# Refining a minibinder against an Hsp90 ATPase activator homologue domain

The surface covered by this 75-residue minibinder spanned several strands, their adjoining loops and a helical stretch. It belonged to an Activator of Hsp90 ATPase homologue 1/2-like C-terminal domain-containing protein from a Marinilabiliales bacterium.

Target sequence: MKTINIQKTIYTSANTVFSHLTEQDKLMLWFAPQVIAVPSKNTIAAFAFGSEVNFKMKITEFEKDKLLEWLCVDGKIDWLNSVVKFSLEVASEGKTVLKFRHSKLDDHEKFDLWKSSWKSYLSQLKIRCESDK

Starting binder: SRLRFNKFALAALRALGFSVDFGLTDADLERMSAEEFVARVVRRLRRAARENPDQREIIELYERALLRMYRRYRQ

Predicted complex (target, then binder):
Amino acid sequence: MKTINIQKTIYTSANTVFSHLTEQDKLMLWFAPQVIAVPSKNTIAAFAFGSEVNFKMKITEFEKDKLLEWLCVDGKIDWLNSVVKFSLEVASEGKTVLKFRHSKLDDHEKFDLWKSSWKSYLSQLKIRCESDK
Amino acid sequence: SRLRFNKFALAALRALGFSVDFGLTDADLERMSAEEFVARVVRRLRRAARENPDQREIIELYERALLRMYRRYRQ
């Protein structure tokens, strides 16, 4: 089992960061070009980078402005049963620390690629959050 | 593209775990405009919401999610 941990300081409110993690149109700004998502615990979000659904994530934890957790329940990528966790801490006014964790990953040949991809996505998340104010 | 929109939306909605028969084949997805596809799926989602009151709120949220995605597609 492998784990990816990434921390980002994002110069905006926790509400703005959380909205980019949970709202369909905002997820499309940084993560995937095609998204169907409903921001509620126990709903399933679907993400596609091409013509097929790449993965589906069940929202297993949903604490507004503080915590989002996904369980991968389906997809073409070897992420089945892995857990993605986004934890938000308010450092000061207009400054949010995001703690990202992708755990329960198999020891896969693409692990370093996945880690690099998450770093890129989270950098885009930061840019989009800071542009949206 | 139209076909990419129709295929993704259908695949995503089928994963939601409620028994909704959309009555759509791969051939239908090839033929239908996105407008025709959305109209069919919305009718089926609304029927499912009426027939499954305990799932009505979730089904309505997914209808809104589909309509937001379609609105963006049209632009």
């Amino acid at each position: 089992m492998k784990t990816i941990n990434i921390q980002k300081t994002i110069y905006t409110s926790a509400n703005t960061v959380f909205s980019h993690l949970t709202e369909q149109d905002k997820l499309m700004l940084w993560f995937a070009p095609q998204v169907i998502a409903v921001p509620s615990k126990n709903t399933i979000a679907a993400f596609a980078f091409g013509s097929e659904v790449n993965f589906k994530m069940k929202i297993t934890e949903f604490e507004k402005d503080k915590l989002l957790e996904w369980l991968c329940v389906d997809g073409k990528i070897d992420w089945l049963n892995s857990v993605v966790k986004f934890s938000l801490e308010v450092a000061s006014e207009g400054k949010t620390v995001l703690k990202f964790r992708h755990s329960k990953l198999d020891d896969h040949e693409k692990f370093d690629l996945w880690k690099s991809s998450w770093k890129s996505y989270l950098s885009q998340l930061k840019i989009r959050c800071e542009s949206d104010k | 593209s139209r076909l990419r929109f129709n295929k993704f939306a259908l695949a995503a909605l089928r994963a939601l775990g409620f028994s909704v028969d959309f009555g759509l084949t791969d051939a239908d997805l090839e033929r239908m405009s996105a407008e025709e596809f959305v109209a069919r799926v919305v009718r089926r989602l609304r029927r499912a919401a009426r027939e499954n009151p305990d799932q009505r709120e979730i089904i309505e949220l997914y209808e809104r999610a589909l309509l937001r995605m379609y609105r963006r597609y049209r632009q």

All structures and binding outcomes here came from computational prediction, not laboratory measurement. The binder met the target mainly through its first and fourth helices. Each design was made from, and compared with, the best one so far, called the parent. Replacements were always in the binder.

## Arginine 68 to alanine

Once arginine 68 was changed to alanine, the binder was predicted to hold the target about as before. On the fourth helix, Arg68 had formed a salt bridge with the target's Asp25, whereas alanine only grazed Gln24. The charge pair seemed dispensable, but the parent was kept.

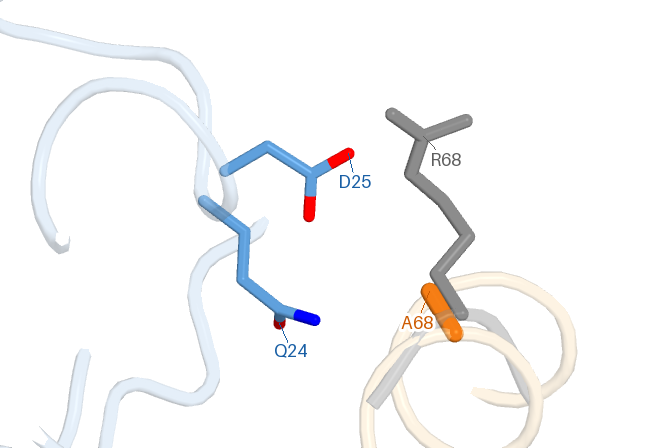
Arginine 68 to alanine near Gln24 and Asp25, with the old side chain gray, the new one orange and target residues blue. Here and below, any dashes link polar atoms that lie close in one sampled model; a bond that most other predictions lack is treated as absent in the text.

## Arginine 72 to alanine

In predicted binding, arginine 72 to alanine left the binder on par with the parent. One helical turn beyond Arg68, this arginine had rested against the target's Met28, which alanine scarcely reached. That contact apparently contributed little, and the parent stayed.

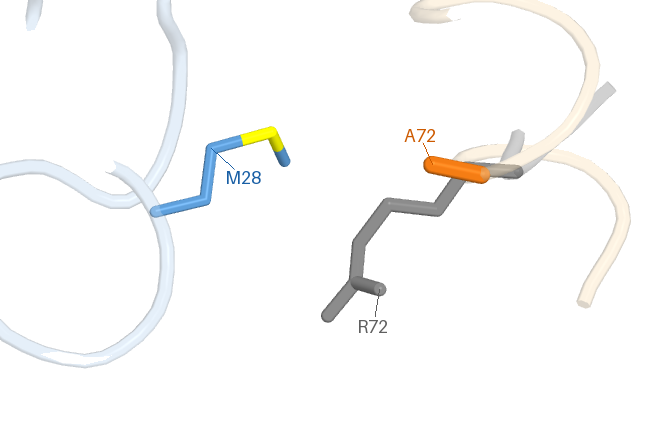
Arginine 72 to alanine beside the target's Met28.

## Serine 1 to glutamine and phenylalanine 8 to glutamate

As a result of serine 1 to glutamine and phenylalanine 8 to glutamate, predicted affinity fell sharply, and no reliable binding arrangement emerged. Ser1 had made no lasting contact, but Phe8, on the first helix, had nestled among the target's Gln34, Val35, Ile36, Ala46, Phe47, Ala48 and Val53. A charge in this largely nonpolar patch was the likelier cause, though it was not tested alone.

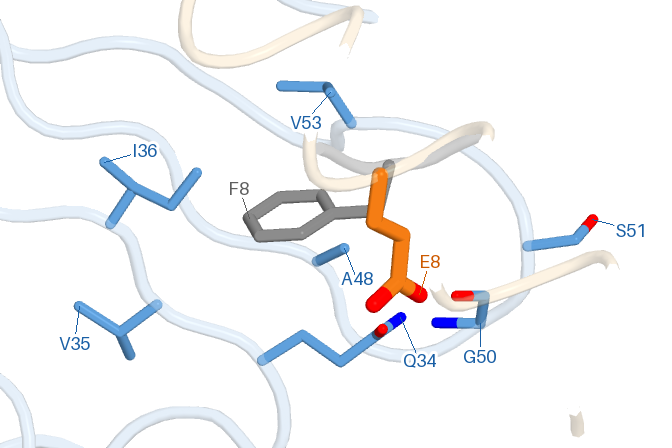
Phenylalanine 8 to glutamate, overlaid on the parent's pose, near the target's Gln34, Ile36, Ala48 and Val53.

## Methionine 69 to leucine

With methionine 69 replaced by leucine, modelled binding improved greatly. Met69, on the fourth helix, had lain against the target's Ile36, and leucine kept that contact while adding Met28. Its branched, less flexible side chain probably fitted better between these hydrophobic residues. This design became the parent.

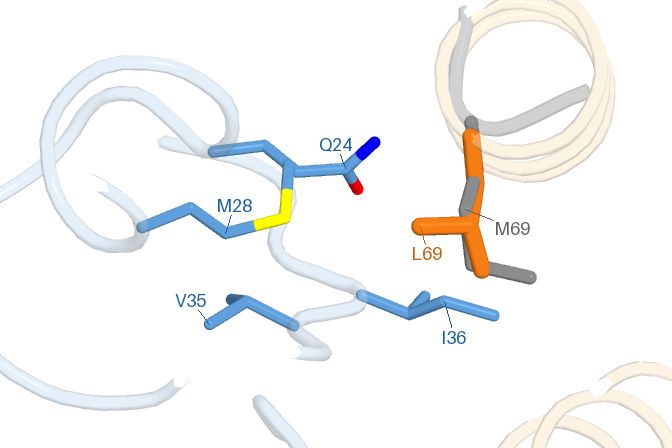
Methionine 69 to leucine near the target's Met28 and Ile36.

## Phenylalanine 5 to leucine

The phenylalanine 5 to leucine variant was judged a weaker binder in the prediction and was set aside. Both side chains merely brushed the target's Gln34 from the first helix, so the contacts did not explain the loss.

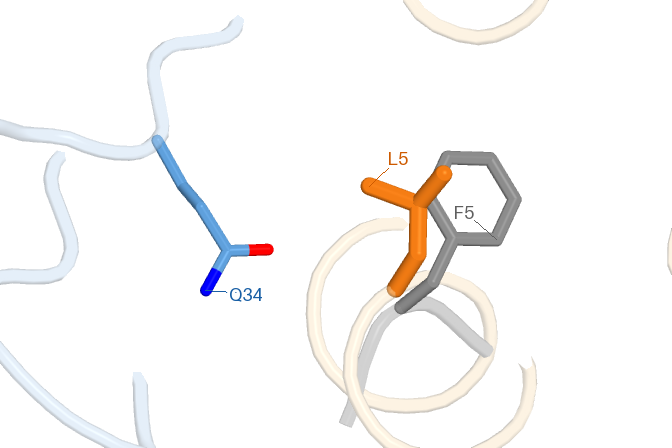
Phenylalanine 5 to leucine beside the target's Gln34.

## Phenylalanine 8 to alanine

The phenylalanine 8 to alanine variant was predicted to engage the target far less strongly than the parent did. It had no dependable pose and was dropped. A methyl group presumably could not fill the space that the ring had occupied between the target's Ile36, Ala48 and Val53.

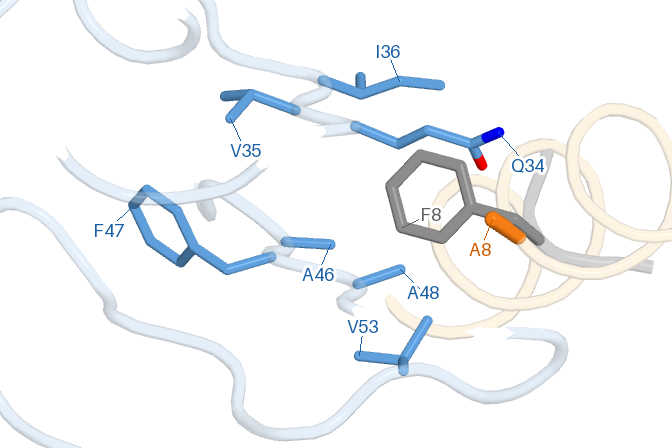
Phenylalanine 8 to alanine among the target's Gln34, Val35, Ile36, Ala46, Phe47, Ala48 and Val53.

## Alanine 12 to aspartate

Once alanine 12 became aspartate, the binder was expected to bind far more loosely. Ala12 had sat against the target's Ile36, one turn along from Phe8, while the discarded variant found no convincing placement. A larger, charged group was probably hard to bury against that hydrocarbon side chain.

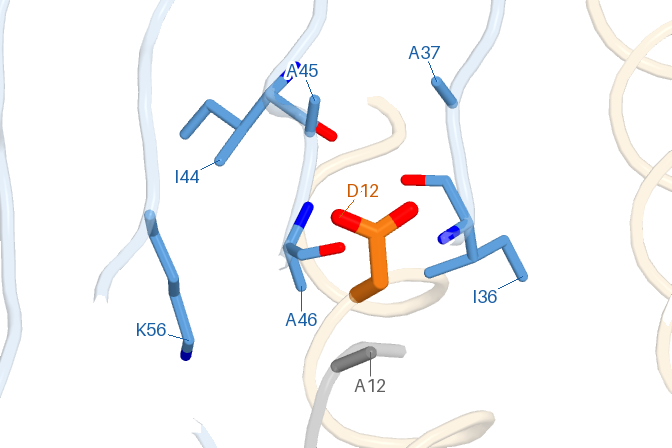
Alanine 12 to aspartate near the target's Ile36, Ile44, Ala46 and Lys56.

## Alanine 9 to methionine and leucine 61 to phenylalanine

For predicted binding, alanine 9 to methionine with leucine 61 to phenylalanine made the binder far inferior to the parent. Ala9, on the first helix, had skimmed the target's Ile36, and Leu61, on the fourth, had leaned on Val38. The variant could not be placed with confidence and was dropped. Either larger side chain might have crowded the interface.

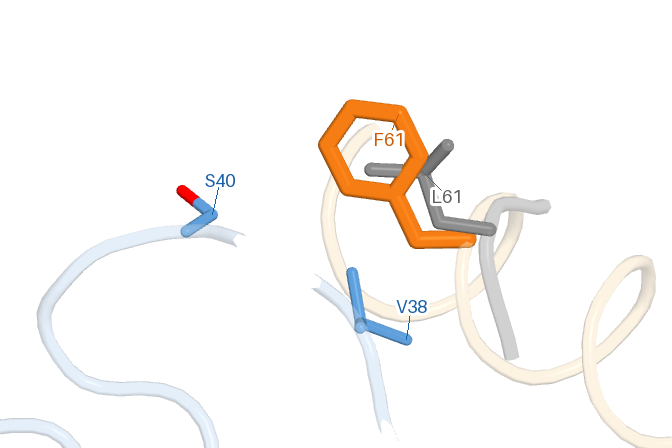
Leucine 61 to phenylalanine near the target's Val38 and Ser40.

## Phenylalanine 8 to tryptophan and alanine 65 to asparagine

Following phenylalanine 8 to tryptophan and alanine 65 to asparagine, computed affinity decreased steeply, with no trustworthy pose. Phe8 had filled the nonpolar patch, and Ala65, on the fourth helix, had made a backbone hydrogen bond with the target's Gln24. Added bulk at either site could have disturbed the fit, and neither replacement was kept.

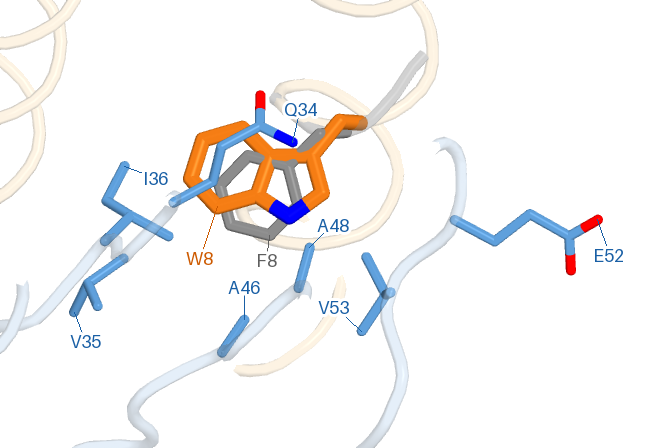
Phenylalanine 8 to tryptophan near the target's Gln34, Ile36, Ala48 and Val53.

## Arginine 4 to alanine and phenylalanine 8 to tryptophan

With arginine 4 to alanine and phenylalanine 8 to tryptophan, predicted binding deteriorated, and the parent stayed. Arg4, on the first helix, had touched the target's Gln34, Gly50 and Ser51, while alanine only grazed Ser51. Tryptophan hydrogen-bonded to Gln34 and reached Ser51 but lost Phe47. Elsewhere, the binder's Leu13 met Ile36 and the Arg68 salt bridge disappeared.

Tryptophan could therefore be accommodated, hinting that Asn65 had added to the previous design's loss. Its own effect remained unresolved.

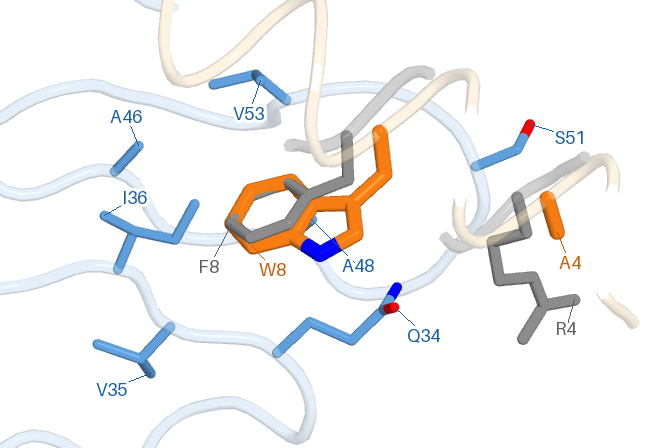
Arginine 4 to alanine and phenylalanine 8 to tryptophan near the target's Gln34, Ile36, Ser51 and Val53.

## Asparagine 6 to glutamine and alanine 11 to serine

The variant combining asparagine 6 to glutamine with alanine 11 to serine was judged an improved binder in the prediction and became the parent. On the first helix, position 6 had no persistent target contact with either side chain, and position 11 kept its backbone hydrogen bond with the target's Lys56. The binder's Ala15 lost its packing against Lys56, and Arg68 its salt bridge. These contacts did not account for the gain, and neither replacement could be credited alone.

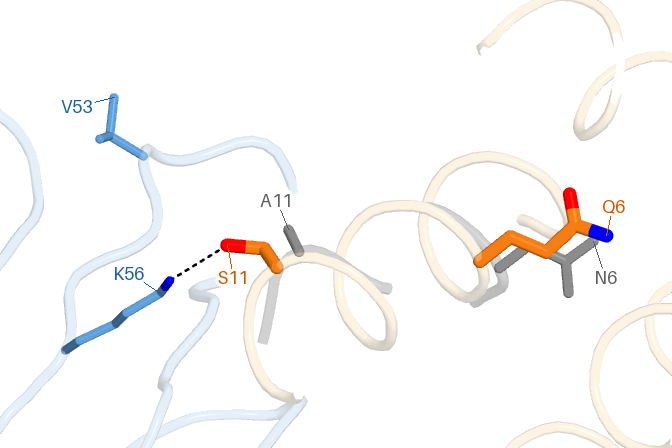
Asparagine 6 to glutamine and alanine 11 to serine, with the target's Val53 and Lys56.

## Phenylalanine 5 to arginine and leucine 69 to aspartate

The design with phenylalanine 5 to arginine and leucine 69 to aspartate engaged the target far less strongly than the parent in the model, and was discarded. Arg5 made fuller contact with the target's Gln34, while Asp69 stayed against Ile36 but lost Met28. The binder's Ser11 lost its hydrogen bond, although Ala15 regained Lys56, Tyr62 reached Thr43 and the Arg68 salt bridge returned. A charge at hydrophobic position 69 was a plausible, though unisolated, cause.

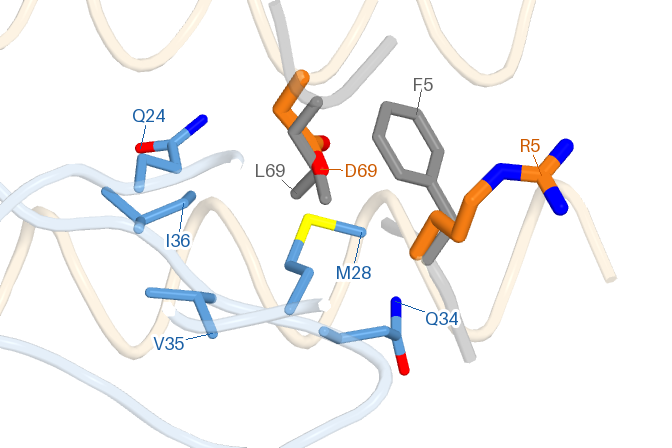
Phenylalanine 5 to arginine and leucine 69 to aspartate near the target's Met28, Gln34 and Ile36.

## Arginine 68 to tryptophan

Once arginine 68 gave way to tryptophan, the binder was predicted to bind more loosely, so arginine stayed. In this parent, Arg68 only lightly touched the target's Gln24 and Asp25, whereas tryptophan pressed against both and against Met28. More contact did not help, perhaps because a bulky ring suited this partly polar spot poorly.

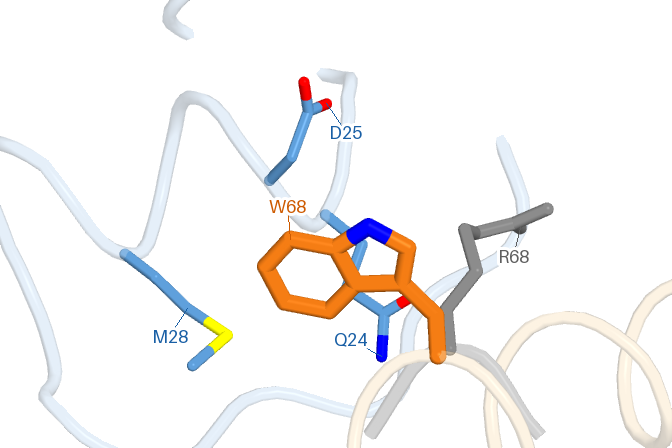
Arginine 68 to tryptophan near the target's Gln24, Asp25 and Met28.

## Leucine 69 to methionine

In terms of predicted binding, returning leucine 69 to methionine made the binder inferior to the parent. Methionine touched the target's Gln34 and Ile36 but gave up Met28. This supported the idea that spanning Met28 and Ile36 was what favored leucine, which was retained.

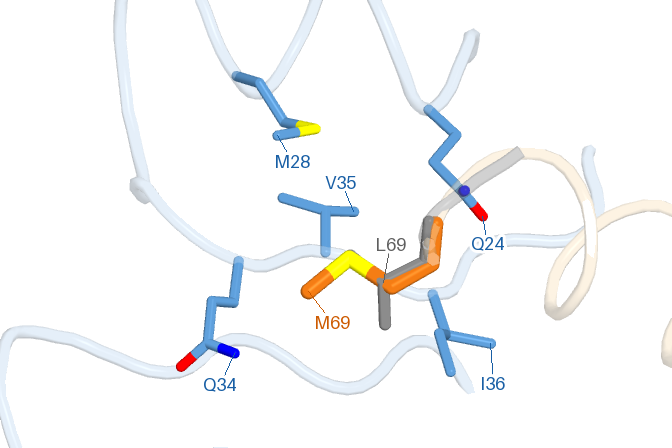
Leucine 69 to methionine near the target's Met28, Gln34 and Ile36.

## Tyrosine 62 to leucine and leucine 69 to phenylalanine

As a result of tyrosine 62 to leucine and leucine 69 to phenylalanine, expected affinity dropped substantially, and both were rejected. Tyr62, on the fourth helix, had contacted the target's Ile36 and Val38 and hydrogen-bonded to the Ile44 backbone. Leucine, shorter and lacking a hydroxyl, kept only Val38, while Phe69 traded Met28 for Gln34. The binder's Leu16 gained Thr43, but Phe8 lost Val35 and Ser11 its hydrogen bond. Either replacement could have been responsible.

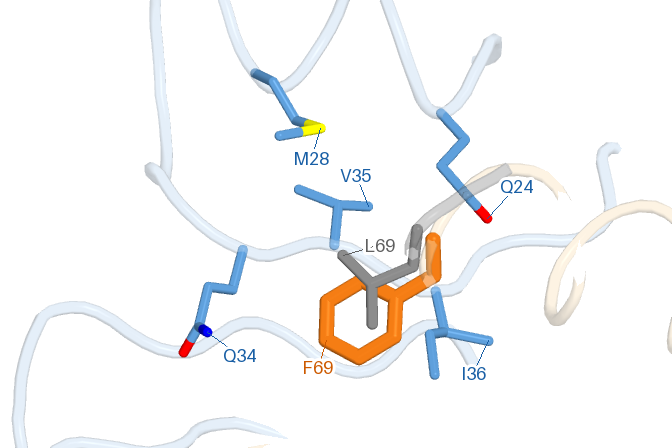
Leucine 69 to phenylalanine near the target's Met28, Gln34 and Ile36.

## Alanine 15 to glycine

With alanine 15 replaced by glycine, computed binding improved, and the replacement was kept. Both residues made only glancing contact with the target's Ile44 from the loop after the first helix. However, the binder's Ala65 now settled against Ile36. Glycine's backbone freedom may have let the helices seat better.

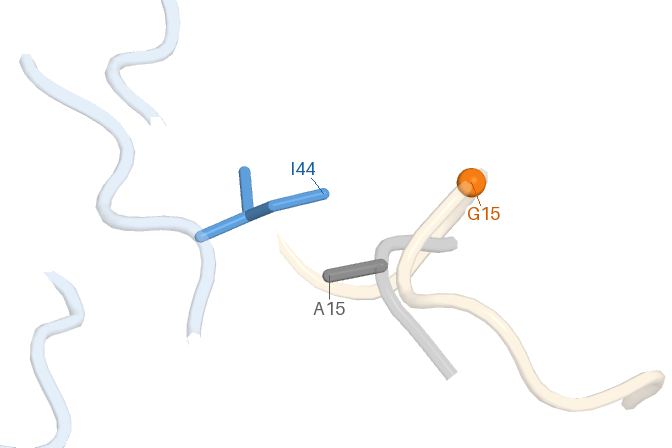
Alanine 15 to glycine beside the target's Ile44.

## What the predictions favored

The best design carried asparagine 6 to glutamine, alanine 11 to serine, alanine 15 to glycine and methionine 69 to leucine. Its predicted binding was far better than the starting binder's, and its interface was modelled with confidence.

Final binder: SRLRFQKFALSALRGLGFSVDFGLTDADLERMSAEEFVARVVRRLRRAARENPDQREIIELYERALLRLYRRYRQ

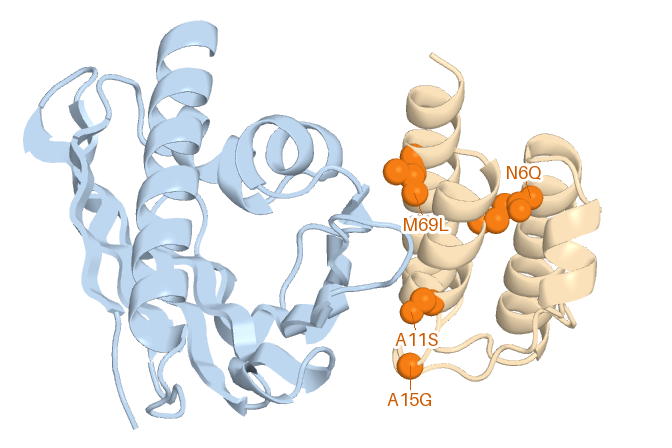
The whole final complex, with the target pale blue, the binder pale orange and side chains that differ from the start as orange spheres.

The predictions favored a hydrophobic core around the target's Ile36. In the binder, that meant phenylalanine at position 8 to fill the nonpolar patch, a small alanine at 12, and leucine at 69 to span Met28 and Ile36. Leu61, Tyr62 with its hydrogen bond, and the compact Ala65 completed this face, although each was changed only alongside another residue.

Around that core, the predictions preferred glycine at 15, phenylalanine over leucine at 5, and Gln6 paired with Ser11, while Arg68 and Arg72 could each give way to alanine. They argued against negative charges at 8, 12 or 69, against shrinking Phe8, and against adding bulk merely to gain contacts.